We started from a nanobody that sat against the strands and adjoining loops of its target, an MmcQ/YjbR family DNA-binding protein. The structures and binding effects here were all computed rather than measured, and they may be mistaken.

The starting nanobody: QVQLVESGGGLVQAGGSLRLSCAASGINSNINMLGWYRQAPGKERELVAGIYTGIDTIYYADSVKGRFTISRDNAKNTVYLQMNSLKPEDTAVYYCAAVVYRITPLYYWGQGTQVTVSS

The target: MATTWADVDELAGRLPGAEARVAHEGSPAWHAGRHTFARLRWDDDGRELVQVWTGEMDTEPALADRRDTFVRIDTFRYRVTMWARLDRLDRSELAELLLESYDIRGGRRRRGTTGLDDLLR

The predicted pose of the binder on its target:
Amino acid sequence: MATTWADVDELAGRLPGAEARVAHEGSPAWHAGRHTFARLRWDDDGRELVQVWTGEMDTEPALADRRDTFVRIDTFRYRVTMWARLDRLDRSELAELLLESYDIRGGRRRRGTTGLDDLLR
Amino acid sequence: QVQLVESGGGLVQAGGSLRLSCAASGINSNINMLGWYRQAPGKERELVAGIYTGIDTIYYADSVKGRFTISRDNAKNTVYLQMNSLKPEDTAVYYCAAVVYRITPLYYWGQGTQVTVSS
């Protein structure tokens, strides 16, 4: 089943210490402390896009056949961000992306034993 | 062309109220947020309150929660900011904004209206 930003709110809200905020530019976001780990945008057709961080350093080749879902991939120094169409993710896949992004953005030390099964419960 | 015209600013004593209005024209379906920013002298412009058009969300900055209320009259294409229990710290130029949140955002700004809160 396709996801929306409402699914991001539900799943991200289950992560310890995660807070709903706005990004610097004013769009909806989720933070682990001072660091954004999920951010909302829209494409030209009005579809919802989520920005997440990933630890996969070779993200372009790894996602080469999924670019209709992962519509933009940005590499900056040692970090990779992806913009994904929420309507092409299911909840399980979205939860995996959010957990990885949360960990990268400093949430790892906050989450204790909270894992993917807890998000999807 | 998107045009935004603010009104309702002025001088008010601490504890008082003001209602800002933003008459919008040229609004299209690509606008994702209508809202109010403010900028005090020597500070960066900050989002005060926003209505997102594609999700059921209204945003308020922590410094104004419980005191300010944003609303919209779709029939008149007008956005309002009701400001109650005003403090001197609320003194700023208030800007109406319409924002397209593509990956690179596009902002449309009004001219701004001065709000001055005296103690």

Residues are numbered sequentially along each chain, without an antibody numbering scheme. The binder's CDR3 stretched from target E25 and G26 across W42 to D44, L49 and R72. CDR2 lay over target W5, V22, P28 and L40, while CDR1 touched W42. Two framework residues, Y37 and L47, met target E25 and G26, respectively. This design was our first baseline, and each mutant was built on the best design so far.

The first mutant combined M33T in CDR1 with P105H in CDR3. The methionine had only grazed target G26, and the proline had rested against E25. The predicted interface was far worse than the baseline's. The mutant had no reliable placement on the target, so we could not read its contacts or tell which replacement was responsible.

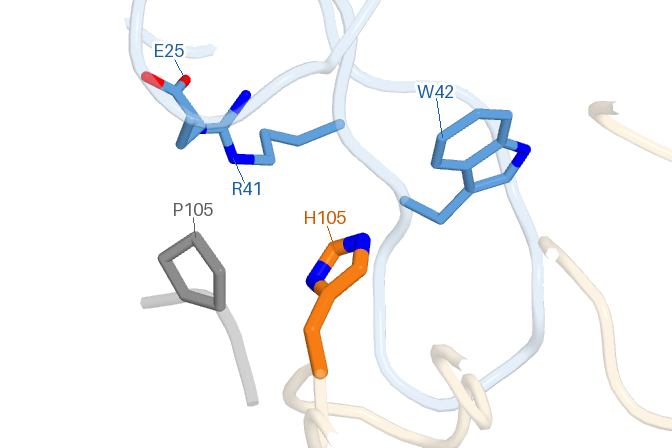
P105H, laid onto the earlier design's pose near target E25, R41 and W42, with the old side chain gray, the new one orange and target residues blue. In every panel, a dashed line is a polar contact in that particular model; the description keeps to bonds found in a majority of the models.

Next came N32H in CDR1 with V100S in CDR3. The asparagine had touched target W42, while the valine had no lasting contact. The predicted outcome was an improvement, and both replacements entered the baseline. H32 still met W42, S100 made no steady contact, and binder R102 lost its contacts with target D43. A histidine ring might suit tryptophan better than a small amide does, though this pair alone could not assign the credit.

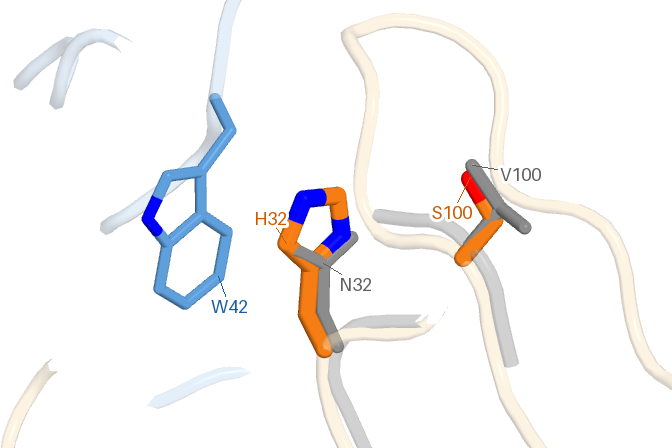
N32H and V100S, shown with target W42.

We then had Y101E with I103V, both in CDR3. The tyrosine had hydrogen-bonded to the backbone of target E25 and G26, lain against those residues, S27 and W42, and made a backbone-to-backbone hydrogen bond with W42. The isoleucine had touched L49 and R72, with its backbone bonded to R41. With this pair applied, predicted binding went sharply down. No dependable pose emerged. Putting a carboxylate near E25 and shortening a hydrophobic side chain were both plausible costs.

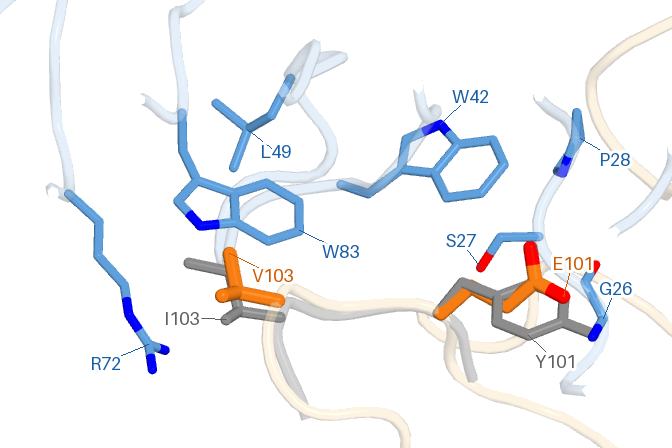
Y101E and I103V, shown with target G26, S27, P28, W42, L49, R72 and W83.

Y101N changed that same tyrosine, lying between target E25 and W42, on its own. When it went into the binder, predicted affinity fell steeply. Again the placement was uncertain. Asparagine can form hydrogen bonds, but it probably lacked the reach and broad ring surface that this site used.

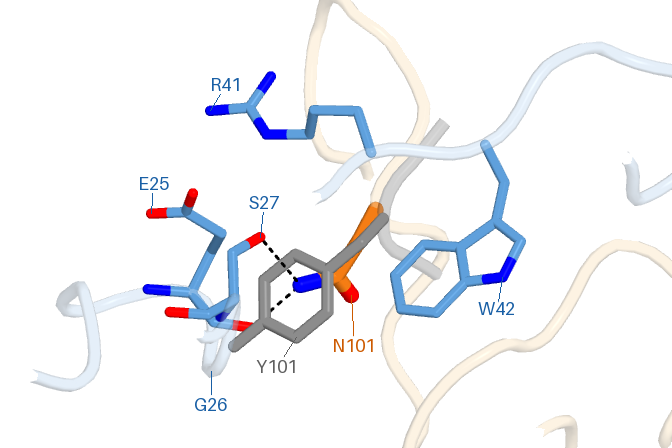
Y101N, shown with target E25, G26, S27, R41 and W42.

Another mutant paired Y101I with P105Q. The tyrosine had spanned target E25 to S27 and W42, and the proline in this baseline touched both E25 and R41. Modelled binding afterward was much weaker, and the complex could not be placed with confidence. Isoleucine offers neither a flat ring nor a hydroxyl, which may have mattered, although the glutamine could have contributed too.

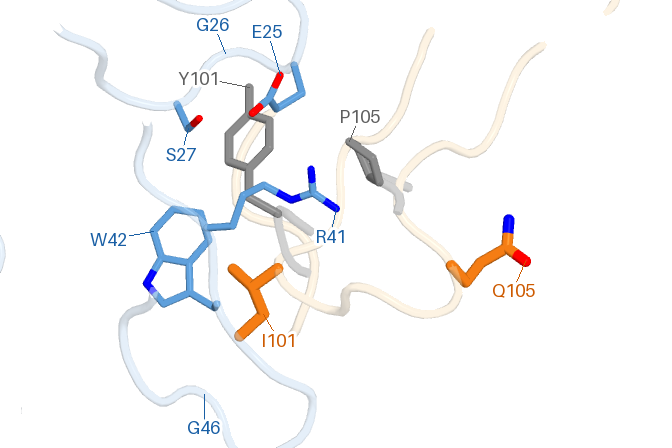
Y101I and P105Q, shown with target E25, G26, S27, R41, W42 and G46.

R102H replaced a CDR3 arginine that had formed a salt bridge with target D44 and a backbone hydrogen bond to R41. The predicted interface was about equal to that of the baseline, which we kept. Histidine preserved the backbone bond, touched D44 and added contact with W42, but made no salt bridge. Either that exposed charge pair was worth little, or the new contact made up for it.

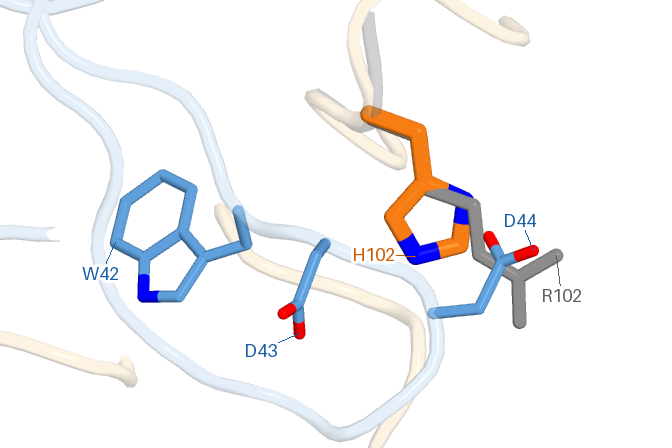
R102H, shown with target W42, D43 and D44.

In CDR2, Y52V replaced a tyrosine that had hydrogen-bonded to the backbone of target G26 and leaned against G26 and P28. The computed outcome was a large decline. There was no trustworthy pose to inspect, but valine has no polar group on its side chain and much less surface to lay against a proline, and either could have been costly.

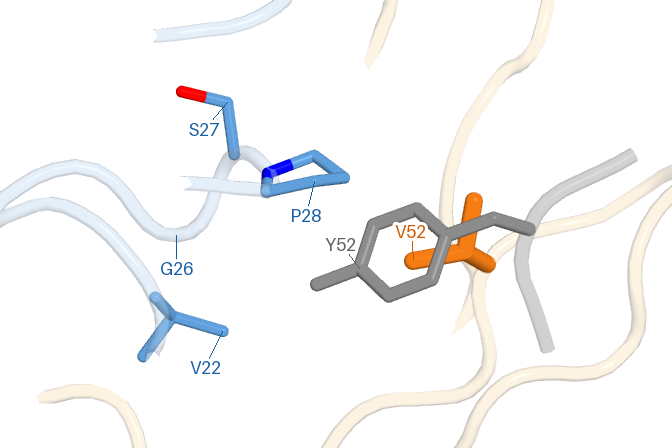
Y52V, shown with target V22, G26, S27 and P28.

Back in CDR3, I103M changed the isoleucine that touched target L49 and R72 and bonded to R41 through its backbone. Predicted binding went up, and this mutant became the baseline. Methionine kept those interactions and also made packing contact with R41 and W83. Its longer, unbranched chain probably fitted more easily among the leucine, the tryptophan and the nonpolar stretches of the arginines.

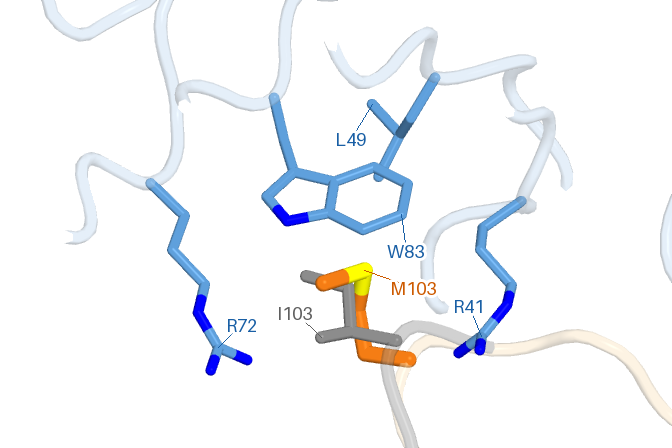
I103M, shown with target R41, L49, R72 and W83.

G54K put a side chain on a CDR2 glycine that had only brushed target E48. Predicted affinity rose, and we carried the lysine forward. It lay against target W42, with no salt bridge seen to E48. Lysine's hydrocarbon stem and positive tip can both suit an aromatic ring, so the gain plausibly came from covering more of that tryptophan.

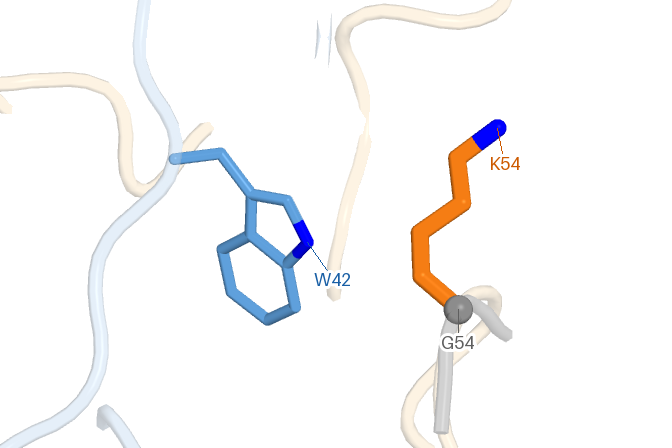
G54K, shown with target W42.

T104D changed a CDR3 threonine that had no steady contact with the target. Modelled binding was about the same, so the threonine stayed. The aspartate came only marginally into contact with target R41, apparently too little to form a useful charge pair.

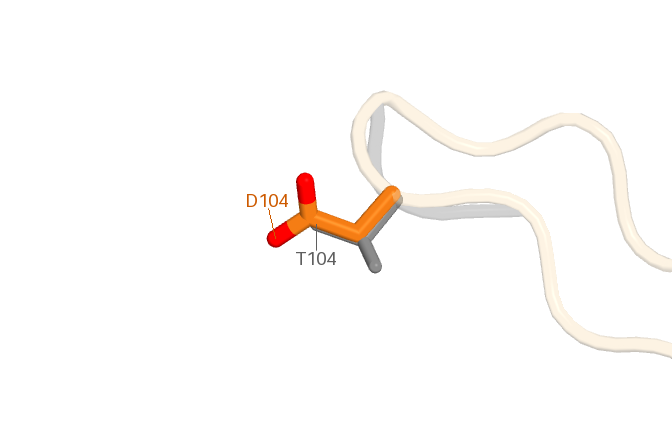
T104D, with no target residue close enough to be drawn.

N30R in CDR1 then arrived together with P105V in CDR3. The asparagine had made no lasting contact, while the proline had sat against target E25 and R41. The predicted interface roughly matched the baseline's, and neither replacement was kept. R30 found no steady partner, and V105 touched E25 but not R41. This suggested that another small nonpolar residue could stand in for the proline.

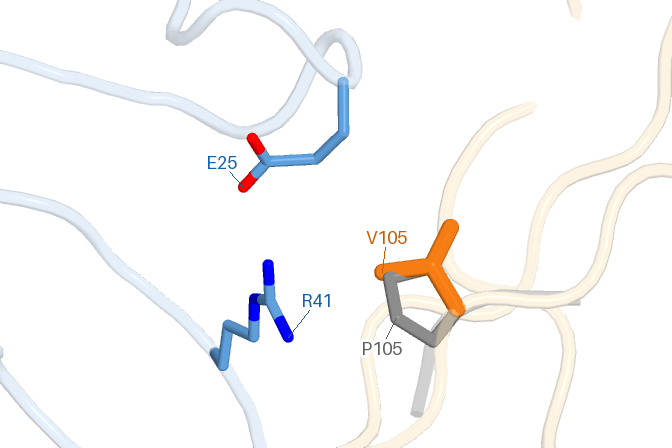
P105V, shown with target E25 and R41.

Y101S returned to the tyrosine that bonded to the backbone of target E25 and G26 and lay against S27 and W42. The predicted outcome was a steep decline, with no credible pose. Serine retains a hydroxyl but holds it close to the main chain, so the likely problem was the missing ring, which had supplied both reach and surface.

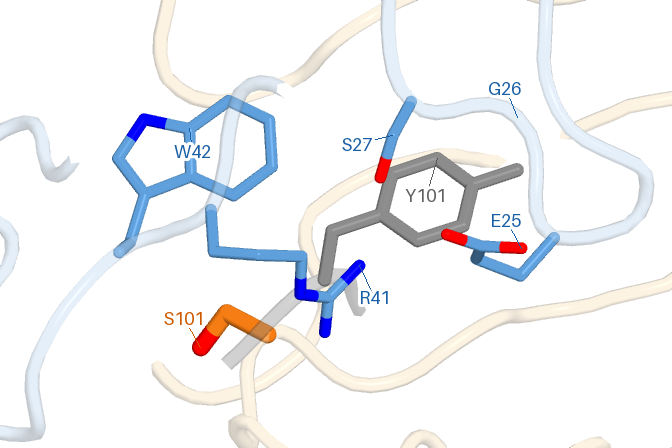
Y101S, shown with target E25, G26, S27, R41 and W42.

Y52W changed the CDR2 tyrosine, which in this baseline bonded to the backbone of target G26 and rested on P28. With it applied, predicted binding went far down. Tryptophan touched G26, S27 and P28 but lost the hydrogen bond, and binder P105 and Y107 no longer nestled against target E25. The larger ring may have disturbed the neighboring fit. Both this mutant and Y52V pointed to a need for tyrosine's particular size and hydroxyl.

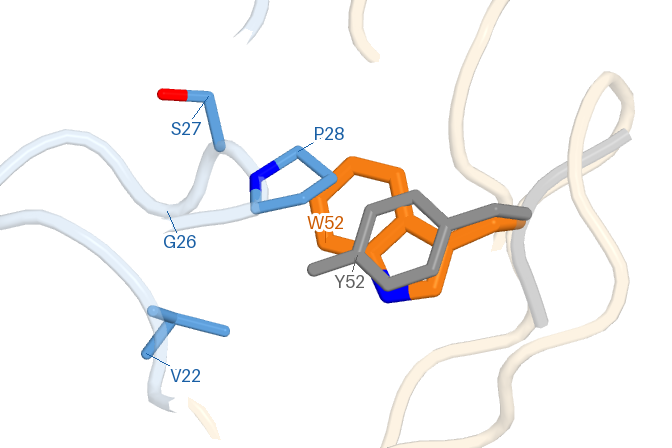
Y52W, shown with target V22, G26, S27 and P28.

H32N restored the original CDR1 residue in place of the histidine that touched target W42. Predicted affinity fell, so the histidine stayed. Asparagine also touched W42, and the contacts alone did not explain the difference. This single replacement did, however, support a role for histidine in the earlier gain from N32H with V100S.

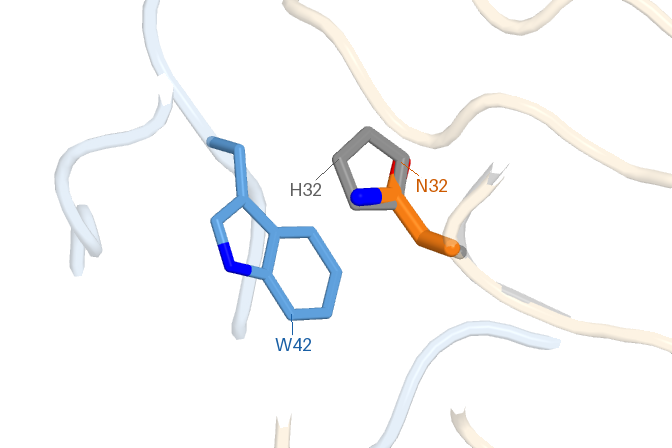
H32N, shown with target W42.

Y101V again replaced the tyrosine bridging target E25, G26, S27 and W42. Computed binding was much weaker. Valine kept the backbone bond with W42 and still touched G26 and W42, while binder M103 picked up contact with target R41. But the hydrogen bonds to E25 and G26 were gone, as was the contact with E25 and S27. Main-chain pairing apparently could not make up for the missing tyrosine side chain.

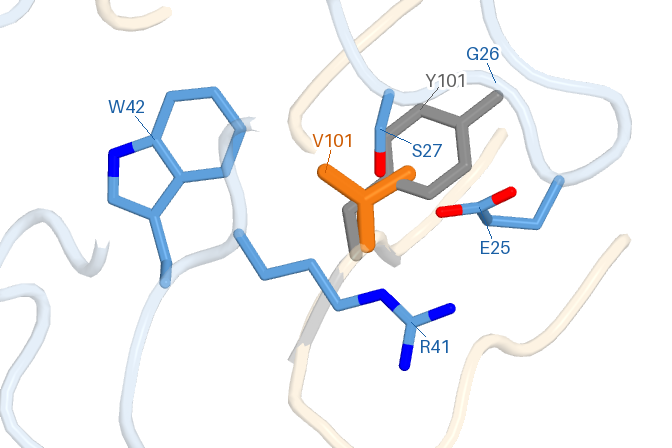
Y101V, shown with target E25, G26, S27, R41 and W42.

H32F in CDR1 was combined with M103E in CDR3. The histidine had met target W42, and the methionine had lain among L49, R72 and W83, its backbone bonded to R41. The predicted interface was far worse than the baseline's, and no pose could be trusted. A carboxylate may have been unwelcome beside leucine and tryptophan despite the nearby arginines, but we could not separate that from the effect of the phenylalanine.

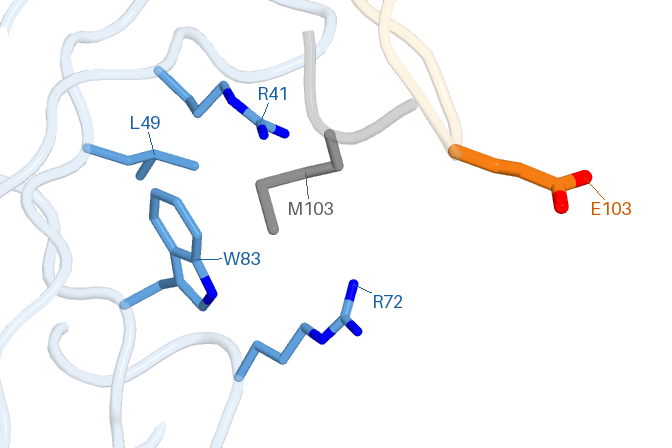
M103E, laid onto the earlier design's pose near target R41, L49, R72 and W83.

The best design overall was therefore the baseline reached with G54K, carrying N32H, G54K, V100S and I103M. Its interface was modelled with confidence, and its predicted binding was far better than at the start.

Its sequence: QVQLVESGGGLVQAGGSLRLSCAASGINSNIHMLGWYRQAPGKERELVAGIYTKIDTIYYADSVKGRFTISRDNAKNTVYLQMNSLKPEDTAVYYCAAVSYRMTPLYYWGQGTQVTVSS

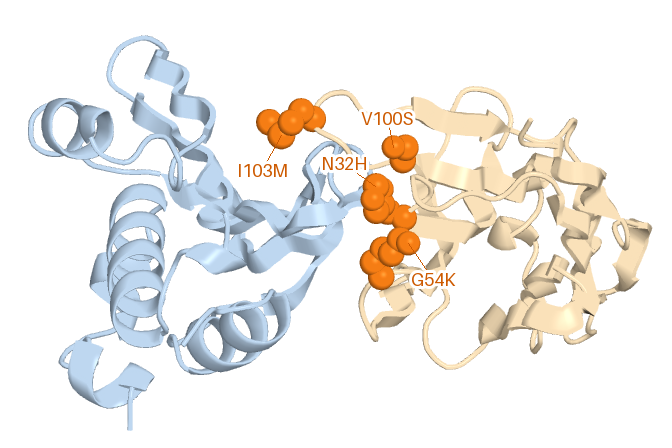
The whole final complex, with the target pale blue, the binder pale orange and the side chains that differ from the start as orange spheres.

So what did this target want from a binder? Above all, the predictions favored tyrosines at binder positions 52 and 101, offering rings to the target's E25 to P28 segment and hydrogen bonds to its backbone. Around target W42 they favored histidine at 32 and lysine at 54, and in the patch formed by L49, R72 and W83, a flexible, hydrophobic methionine at 103. Binder positions 30, 102, 104 and 105 tolerated some substitutions, and adding charge without a steady partner brought no predicted gain.

The predictions argued most strongly against shrinking either tyrosine or enlarging the one at 52. Valine or glutamate at 103, histidine or glutamine at 105, phenylalanine at 32 and threonine at 33 also deserved caution, though each appeared only alongside another replacement. The favored course was to preserve the two tyrosines and improve the fit around the target's two interface tryptophans, W42 and W83.